A tyrosine on a β-strand, with acidic side chains nearby, is the landmark of this site on the pilus assembly protein PilZ from Myxococcia. The binder is a nanobody of 114 residues.

Target: MGDRRDSPRIPLALLVRYPEVGGSFEERGGDVGLGGVYFEERFEPQGAGVELRFKLPTLQEEVRCLGEILRVSDEGEGVFGVHARFEELPSETERALARFIDDNELSRS

Starting nanobody: QVQLVESGGGLVQAGGSLRLSCAASGSISSIAVIGWYRQAPGKQRELVAAILRRGRIYYADSVKGRFTLSRDNAKNTVYLQMNSLKPEDTAVYYCNVASLSSYWGQGTQVTVSS

Numbering runs sequentially along each chain, without an antibody numbering scheme. Nothing here is measured: structures and binding effects alike are computed predictions.

At the start, the nanobody's CDR2 loop lies across the target's Tyr38, Asp31 and Glu40, while CDR1 and CDR3 meet the strands carrying Ala13 and Glu27. Each trial edits the incumbent, the best nanobody so far, and is compared with it.

## Trial 1

Q: What does Arg54Ile/Ser99Gly do, with one edit in CDR2 and one in CDR3?

A: Predicted binding is improved, and both edits carry forward. Ile54 keeps the backbone hydrogen bond to the target's Glu40, still rests against Val79, and adds contact with Arg42, whose positive charge may suit a neutral neighbour. Position 99 only grazes the target before and after. This trial cannot divide the credit.

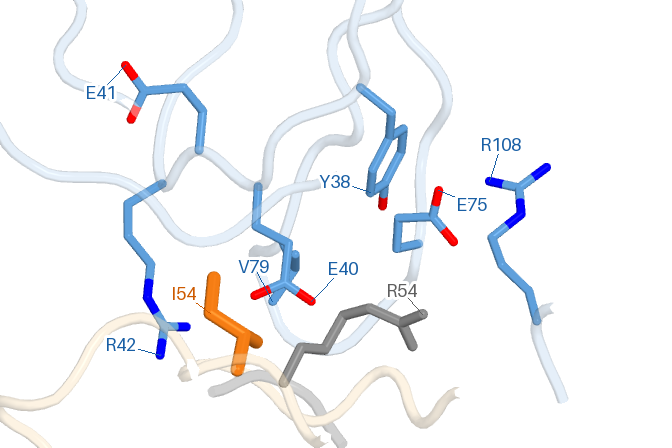
Arg54Ile near the target's Glu40, Arg42 and Val79, with the old side chain gray, the new one orange and target residues blue. Dashes in these pictures mark polar contacts in a single prediction; some don't hold up in repeat predictions, and the text doesn't count them.

## Trial 2

Q: Can leucine stand in for a CDR2 arginine, as in Arg56Leu?

A: Predicted binding is much weaker. Arg56 lies against the target's Tyr38, hydrogen-bonds to it and forms a salt bridge with Glu75. Leucine touches Tyr38 and Arg108 but can make neither polar interaction, which probably explains the loss.

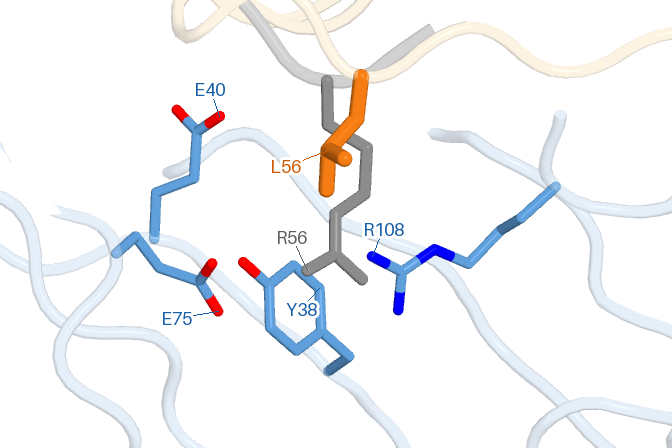
Arg56Leu beside the target's Tyr38, Glu75 and Arg108.

## Trial 3

Q: What about Ala32Tyr/Arg56Asn, a ring in CDR1 and a short amide in CDR2?

A: The pair reduces predicted binding. Tyr32 extends alanine's contact with the target's Glu27 to Arg28 and Gly29, but Asn56 hardly reaches Tyr38 and loses the Glu75 salt bridge. Given trial 2, position 56 is the likelier cause.

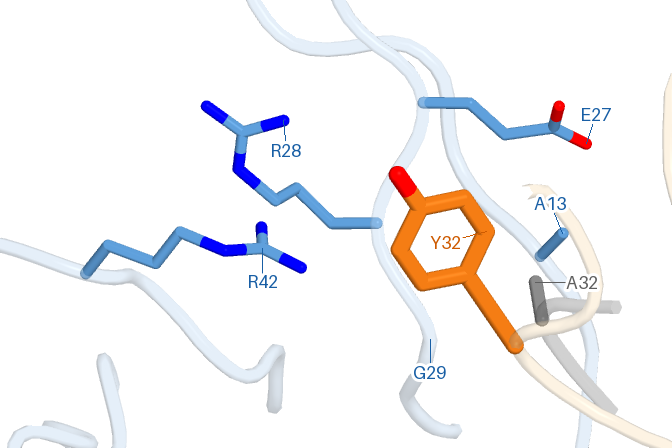
Ala32Tyr beside the target's Glu27, Arg28 and Gly29.

## Trial 4

Q: How does Ile54Asn/Arg56Leu fare within CDR2?

A: Predicted binding is greatly reduced. The variant has no reliable placement, so its contacts cannot be compared with the incumbent's at the target's Glu40 and Tyr38. Leu56 is already costly alone, leaving the effect of Asn54 unknown.

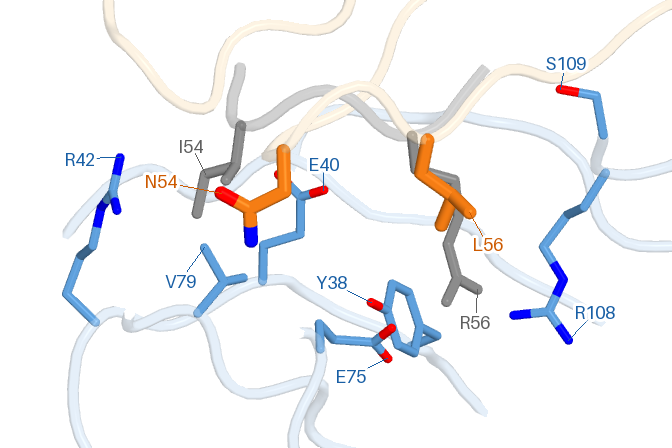
Ile54Asn/Arg56Leu laid onto the incumbent's pose, near the target's Tyr38, Glu40 and Val79.

## Trial 5

Q: What follows from Tyr58Ser/Gly99Asn, shrinking a CDR2 residue and enlarging one in CDR3?

A: Much weaker predicted binding, with no dependable pose. Tyr58 covers the target's Pro11 and hydrogen-bonds to Asp31, and serine is probably too short to do both. Gly99 makes little contact, but an asparagine there could alter the loop, so either edit may contribute.

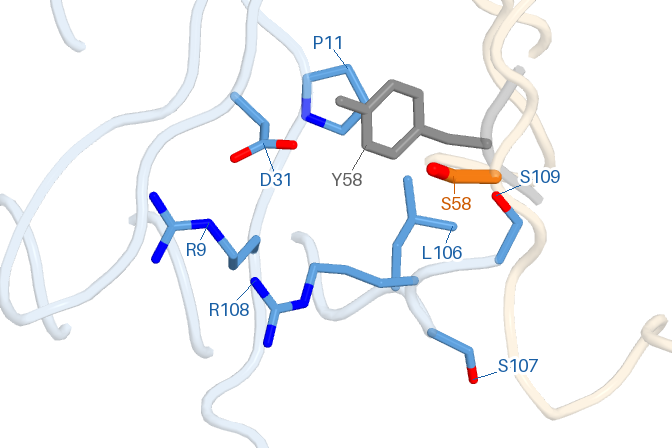
Tyr58Ser near the target's Pro11 and Asp31.

## Trial 6

Q: What happens when Ile54Arg restores the starting residue?

A: Predicted binding is reduced. Arginine touches the same target residues as isoleucine, Glu40, Arg42 and Val79, but brings a positive charge close to Arg42. Repulsion is a plausible reason. With Gly99 held constant, this trial shows that isoleucine is preferred to arginine here.

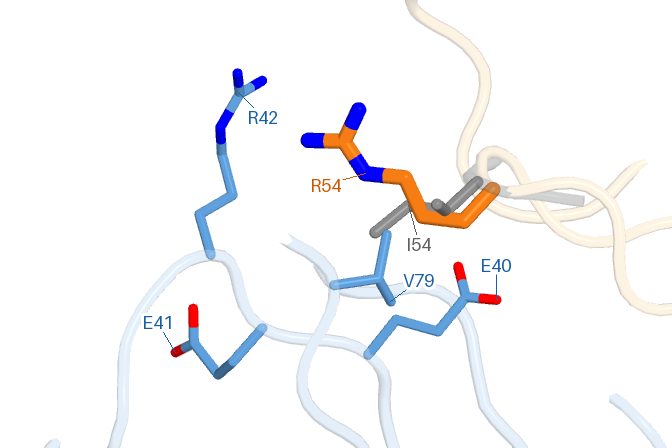
Ile54Arg among the target's Glu40, Arg42 and Val79.

## Trial 7

Q: What does a longer, polar side chain do in CDR3, with Ala98Gln?

A: It makes predicted binding stronger, and Gln98 joins the incumbent. Alanine only skims the target's Pro11 and Ala13, whereas glutamine lies along Leu12 and hydrogen-bonds to the backbone of Ala13. An exposed strand backbone is a natural partner for an amide. The nanobody's Arg53 and Gly55 also gain hydrogen bonds, to the target's Glu27 and Glu40 respectively, so the benefit may be spread out.

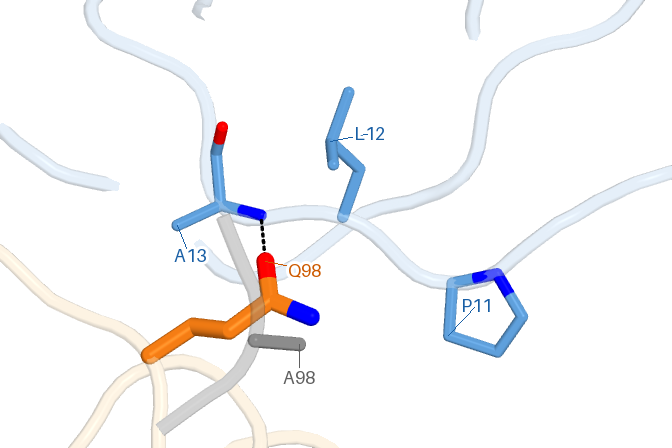
Ala98Gln beside the target's Pro11, Leu12 and Ala13.

## Trial 8

Q: How does the interface respond to Tyr59Asn, at the end of CDR2?

A: Predicted binding is essentially unchanged, and the incumbent stays. Tyr59 merely brushes the target's Leu106, and asparagine makes no lasting contact, so little seems to be given up.

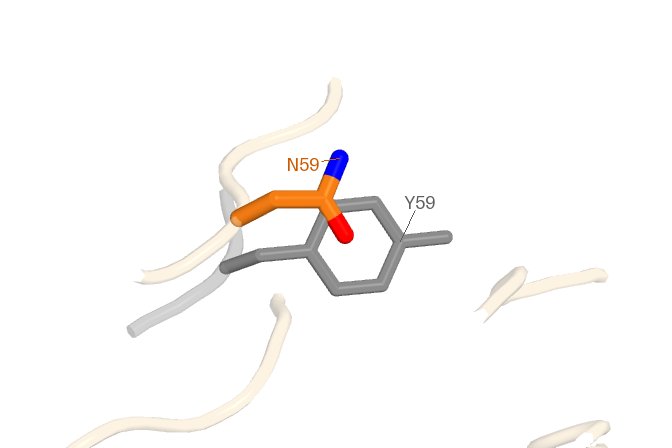
Tyr59Asn, with no target residue close enough to be drawn.

## Trial 9

Q: What does Gln98Met/Leu100Thr do to CDR3?

A: It reduces predicted binding sharply. Methionine is about as long as glutamine but lacks the amide, and both the hydrogen bond to the target's Ala13 and the contact with Leu12 disappear. Thr100 loses leucine's backbone hydrogen bond to the target's Glu27, and the nanobody's Arg53 loses its salt bridge to that residue. Either edit could be responsible.

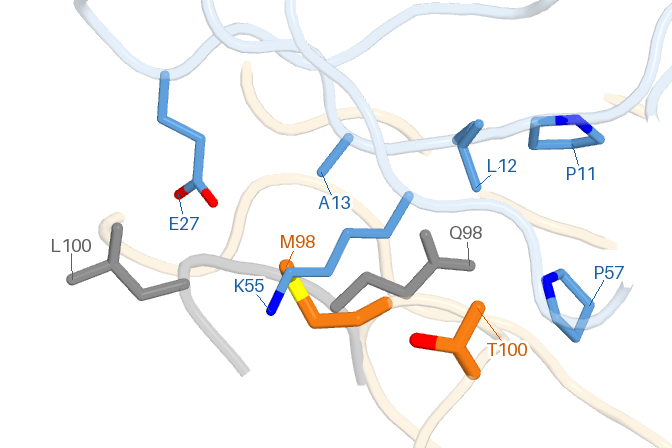
Gln98Met/Leu100Thr near the target's Leu12, Ala13 and Glu27.

## Trial 10

Q: And Leu100Val on its own?

A: Predicted binding stays about the same, so Leu100 is retained. Both residues hydrogen-bond to the target's Glu27 through their backbone, which may be why a smaller hydrophobic side chain is tolerated.

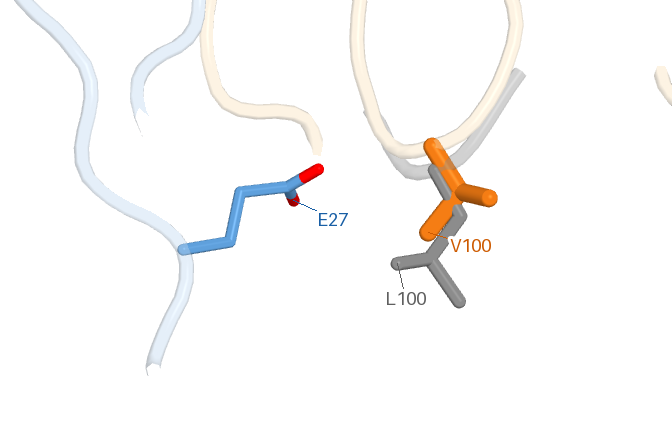
Leu100Val beside the target's Glu27.

## Trial 11

Q: Can one ring replace another in CDR2, as in Tyr58His?

A: Predicted binding is weaker. Histidine still touches the target's Pro11 and hydrogen-bonds to Asp31, so the contacts do not explain the decline. Its smaller, more polar ring may cover the proline less well.

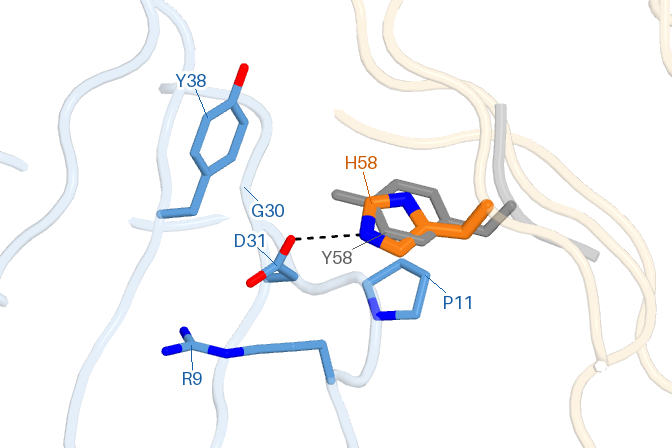
Tyr58His beside the target's Pro11 and Asp31.

## Trial 12

Q: What does Tyr59Leu do at the edge of the interface?

A: It reduces predicted binding. Like asparagine in trial 8, leucine gives up the faint contact with the target's Leu106, so that cannot explain the difference. Farther away, the nanobody's Ala32 leaves the target's Ala13, and Arg53 loses its hydrogen bond to the target's Glu27 backbone. The effect may be indirect.

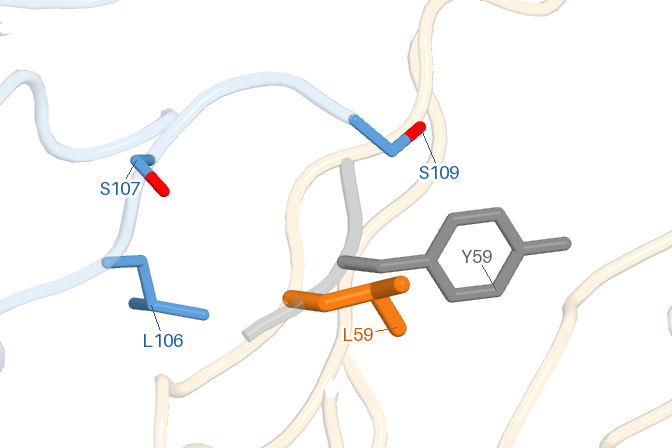
Tyr59Leu near the target's Leu106, Ser107 and Ser109.

## Trial 13

Q: How does a large aromatic side chain fare against the target's tyrosine, with Arg56Trp?

A: Predicted binding is far weaker. In this incumbent, Arg56 rests on the target's Tyr38 and makes a backbone hydrogen bond to Glu40. Tryptophan touches Tyr38 and Glu75, but that bond goes and the nanobody shifts, taking its Leu52 away from Glu40. A rigid, uncharged ring appears to suit this acidic neighbourhood poorly.

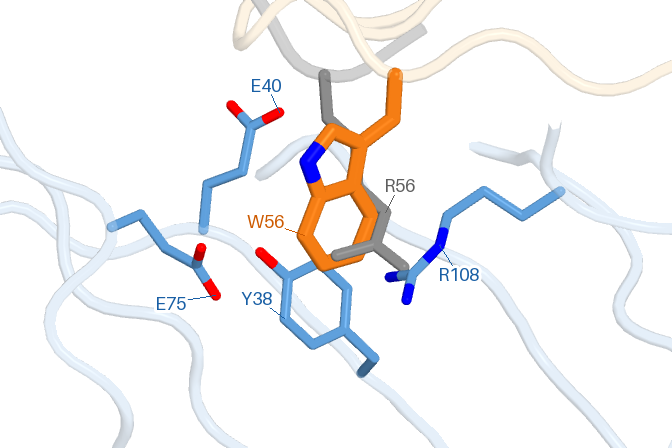
Arg56Trp near the target's Tyr38, Glu40 and Glu75.

## Trial 14

Q: What comes of Arg53Tyr/Gly55Asp, at the tip of CDR2?

A: A large reduction in predicted binding, with a shifted pose. Arg53 has a salt bridge and a hydrogen bond to the target's Glu27, while Tyr53 meets Glu40 and Val79 instead. Asp55 loses glycine's backbone hydrogen bond to Glu40. An acid near that glutamate may be repelled, or the turn may need glycine's flexibility, but the edits are not separated.

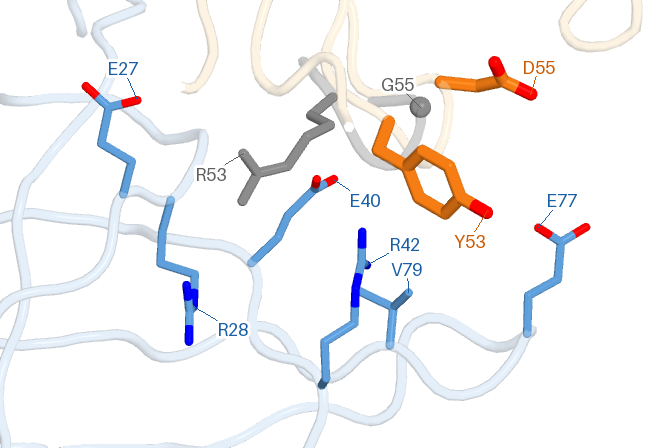
Arg53Tyr/Gly55Asp near the target's Glu27, Glu40 and Val79.

## Trial 15

Q: What is the effect of Arg56Tyr/Gly99Leu, spanning CDR2 and CDR3?

A: Predicted binding is strongly reduced. Tyr56 touches the target's Tyr38 and hydrogen-bonds to Glu75, yet the pose moves, and the backbone bonds from nanobody positions 55 and 56 to Glu40 are lost. Leu99, like glycine, scarcely meets the target. The resemblance to trial 13 points toward position 56, without clearing Leu99.

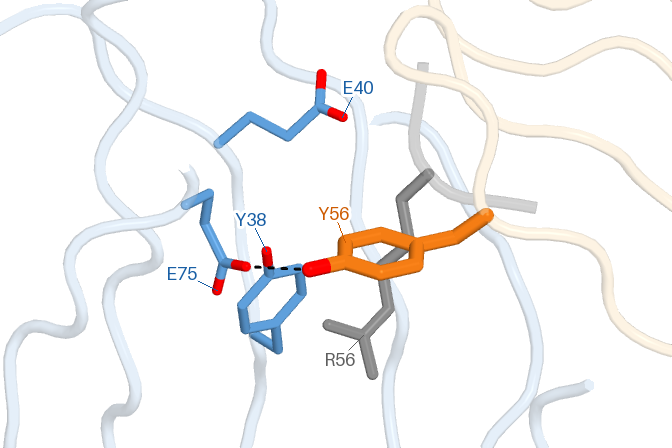
Arg56Tyr near the target's Tyr38, Glu40 and Glu75.

## Trial 16

Q: How does CDR2 respond to Leu52His/Arg56Asn?

A: Predicted binding becomes much weaker, and no trustworthy pose emerges. Leu52 normally sits over the target's Gly29 and Gly30, where the absence of side chains leaves a flat surface, and also touches Glu40. A polar ring may fit there badly, but Arg56 is removed from the target's Tyr38 at the same time.

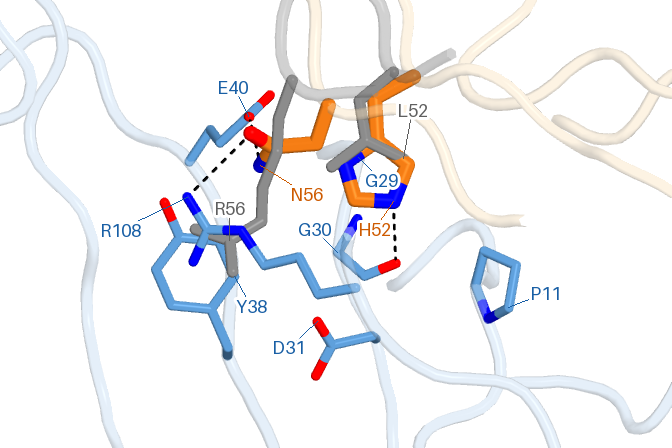
Leu52His/Arg56Asn near the target's Gly29, Gly30, Tyr38 and Glu40.

## Trial 17

Q: What does Ala32Pro/Ile54Ser do, pairing edits in CDR1 and CDR2?

A: Predicted binding is improved, and both edits enter the incumbent. Ser54 keeps the backbone bond to the target's Glu40 and the contact with Val79, gives up Arg42, and adds a side-chain hydrogen bond to Glu40, a good partner for a hydroxyl. Pro32 stays on the target's Glu27, trades Ala13 for Arg28, and may stiffen CDR1. The gain belongs to the pair, and it comes even though the nanobody's Arg53 loses its bonds to Glu27 and Gly55 its bond to Glu40.

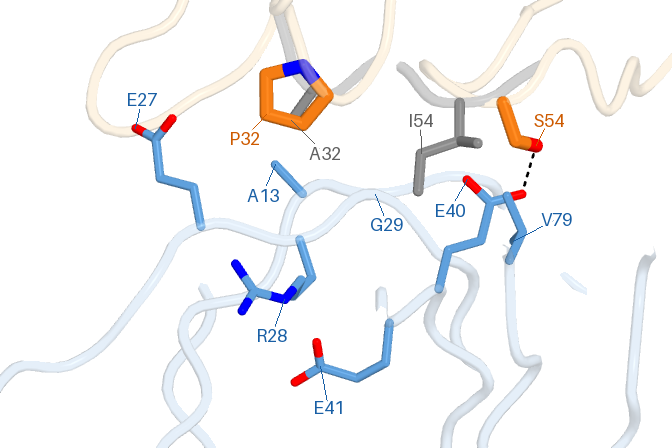
Ile54Ser and Ala32Pro near the target's Glu27, Arg28, Glu40 and Val79.

## Trial 18

Q: What happens with Arg53Lys/Tyr58Asn, both in CDR2?

A: Predicted binding is substantially reduced. Arg53 now lies near the like charge of the target's Arg42, and lysine there only grazes Glu40. Asn58 keeps contact with the target's Pro11 but loses Asp31 and its hydrogen bond. Trial 11 makes position 58 the stronger suspect, though lysine may contribute.

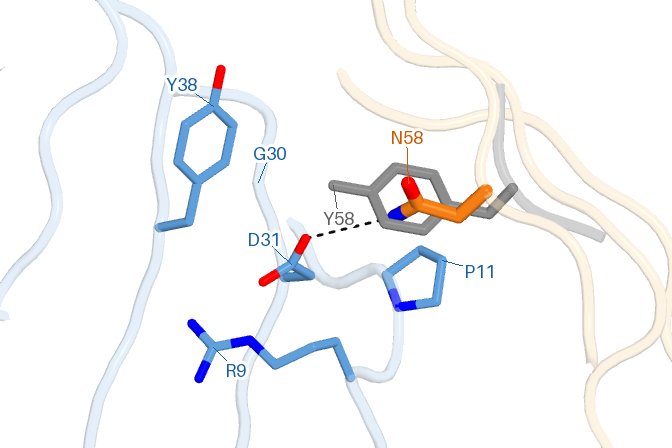
Tyr58Asn near the target's Pro11 and Asp31.

## What the target wants

The best design overall comes from trial 17 and differs from the start by Ala32Pro/Arg54Ser/Ala98Gln/Ser99Gly. Its predicted binding is far stronger than the starting nanobody's, and its interface is modelled with confidence.

Final nanobody: QVQLVESGGGLVQAGGSLRLSCAASGSISSIPVIGWYRQAPGKQRELVAAILRSGRIYYADSVKGRFTLSRDNAKNTVYLQMNSLKPEDTAVYYCNVQGLSSYWGQGTQVTVSS

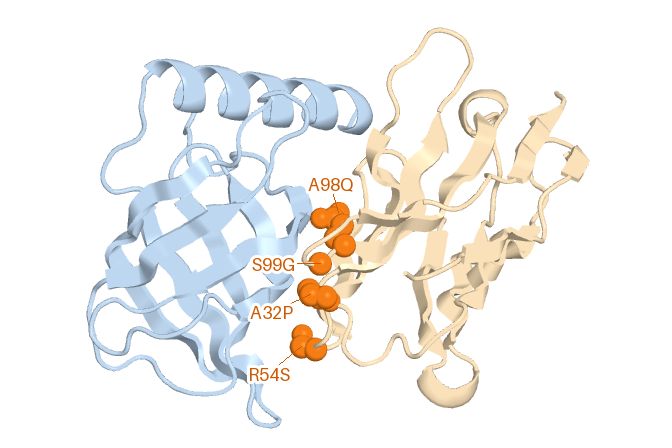
The final complex, with the target pale blue, the nanobody pale orange and the side chains that differ from the start shown as orange spheres.

The predictions favor an interface carried by CDR2 and supported by CDR3. Nanobody position 56 does best with arginine against the target's Tyr38, and position 58 with tyrosine spanning Pro11 and Asp31. Position 54 prefers a neutral residue to arginine, with serine hydrogen-bonding to the target's Glu40 in the best design. Position 98 benefits from an amide that reaches the target's Ala13 backbone.

Around that core, Leu52 covers the target's Gly29 and Gly30, and Pro32 meets Glu27 and Arg28, although neither position is tested alone. The same caution applies to keeping the nanobody's Arg53, Gly55 and Gly99. Position 100 accepts leucine or valine, and position 59 tyrosine or asparagine.

The predictions argue against hydrophobic or aromatic replacements for Arg56, smaller residues in place of Tyr58, leucine at position 59, and arginine at position 54, where its charge approaches the target's Arg42.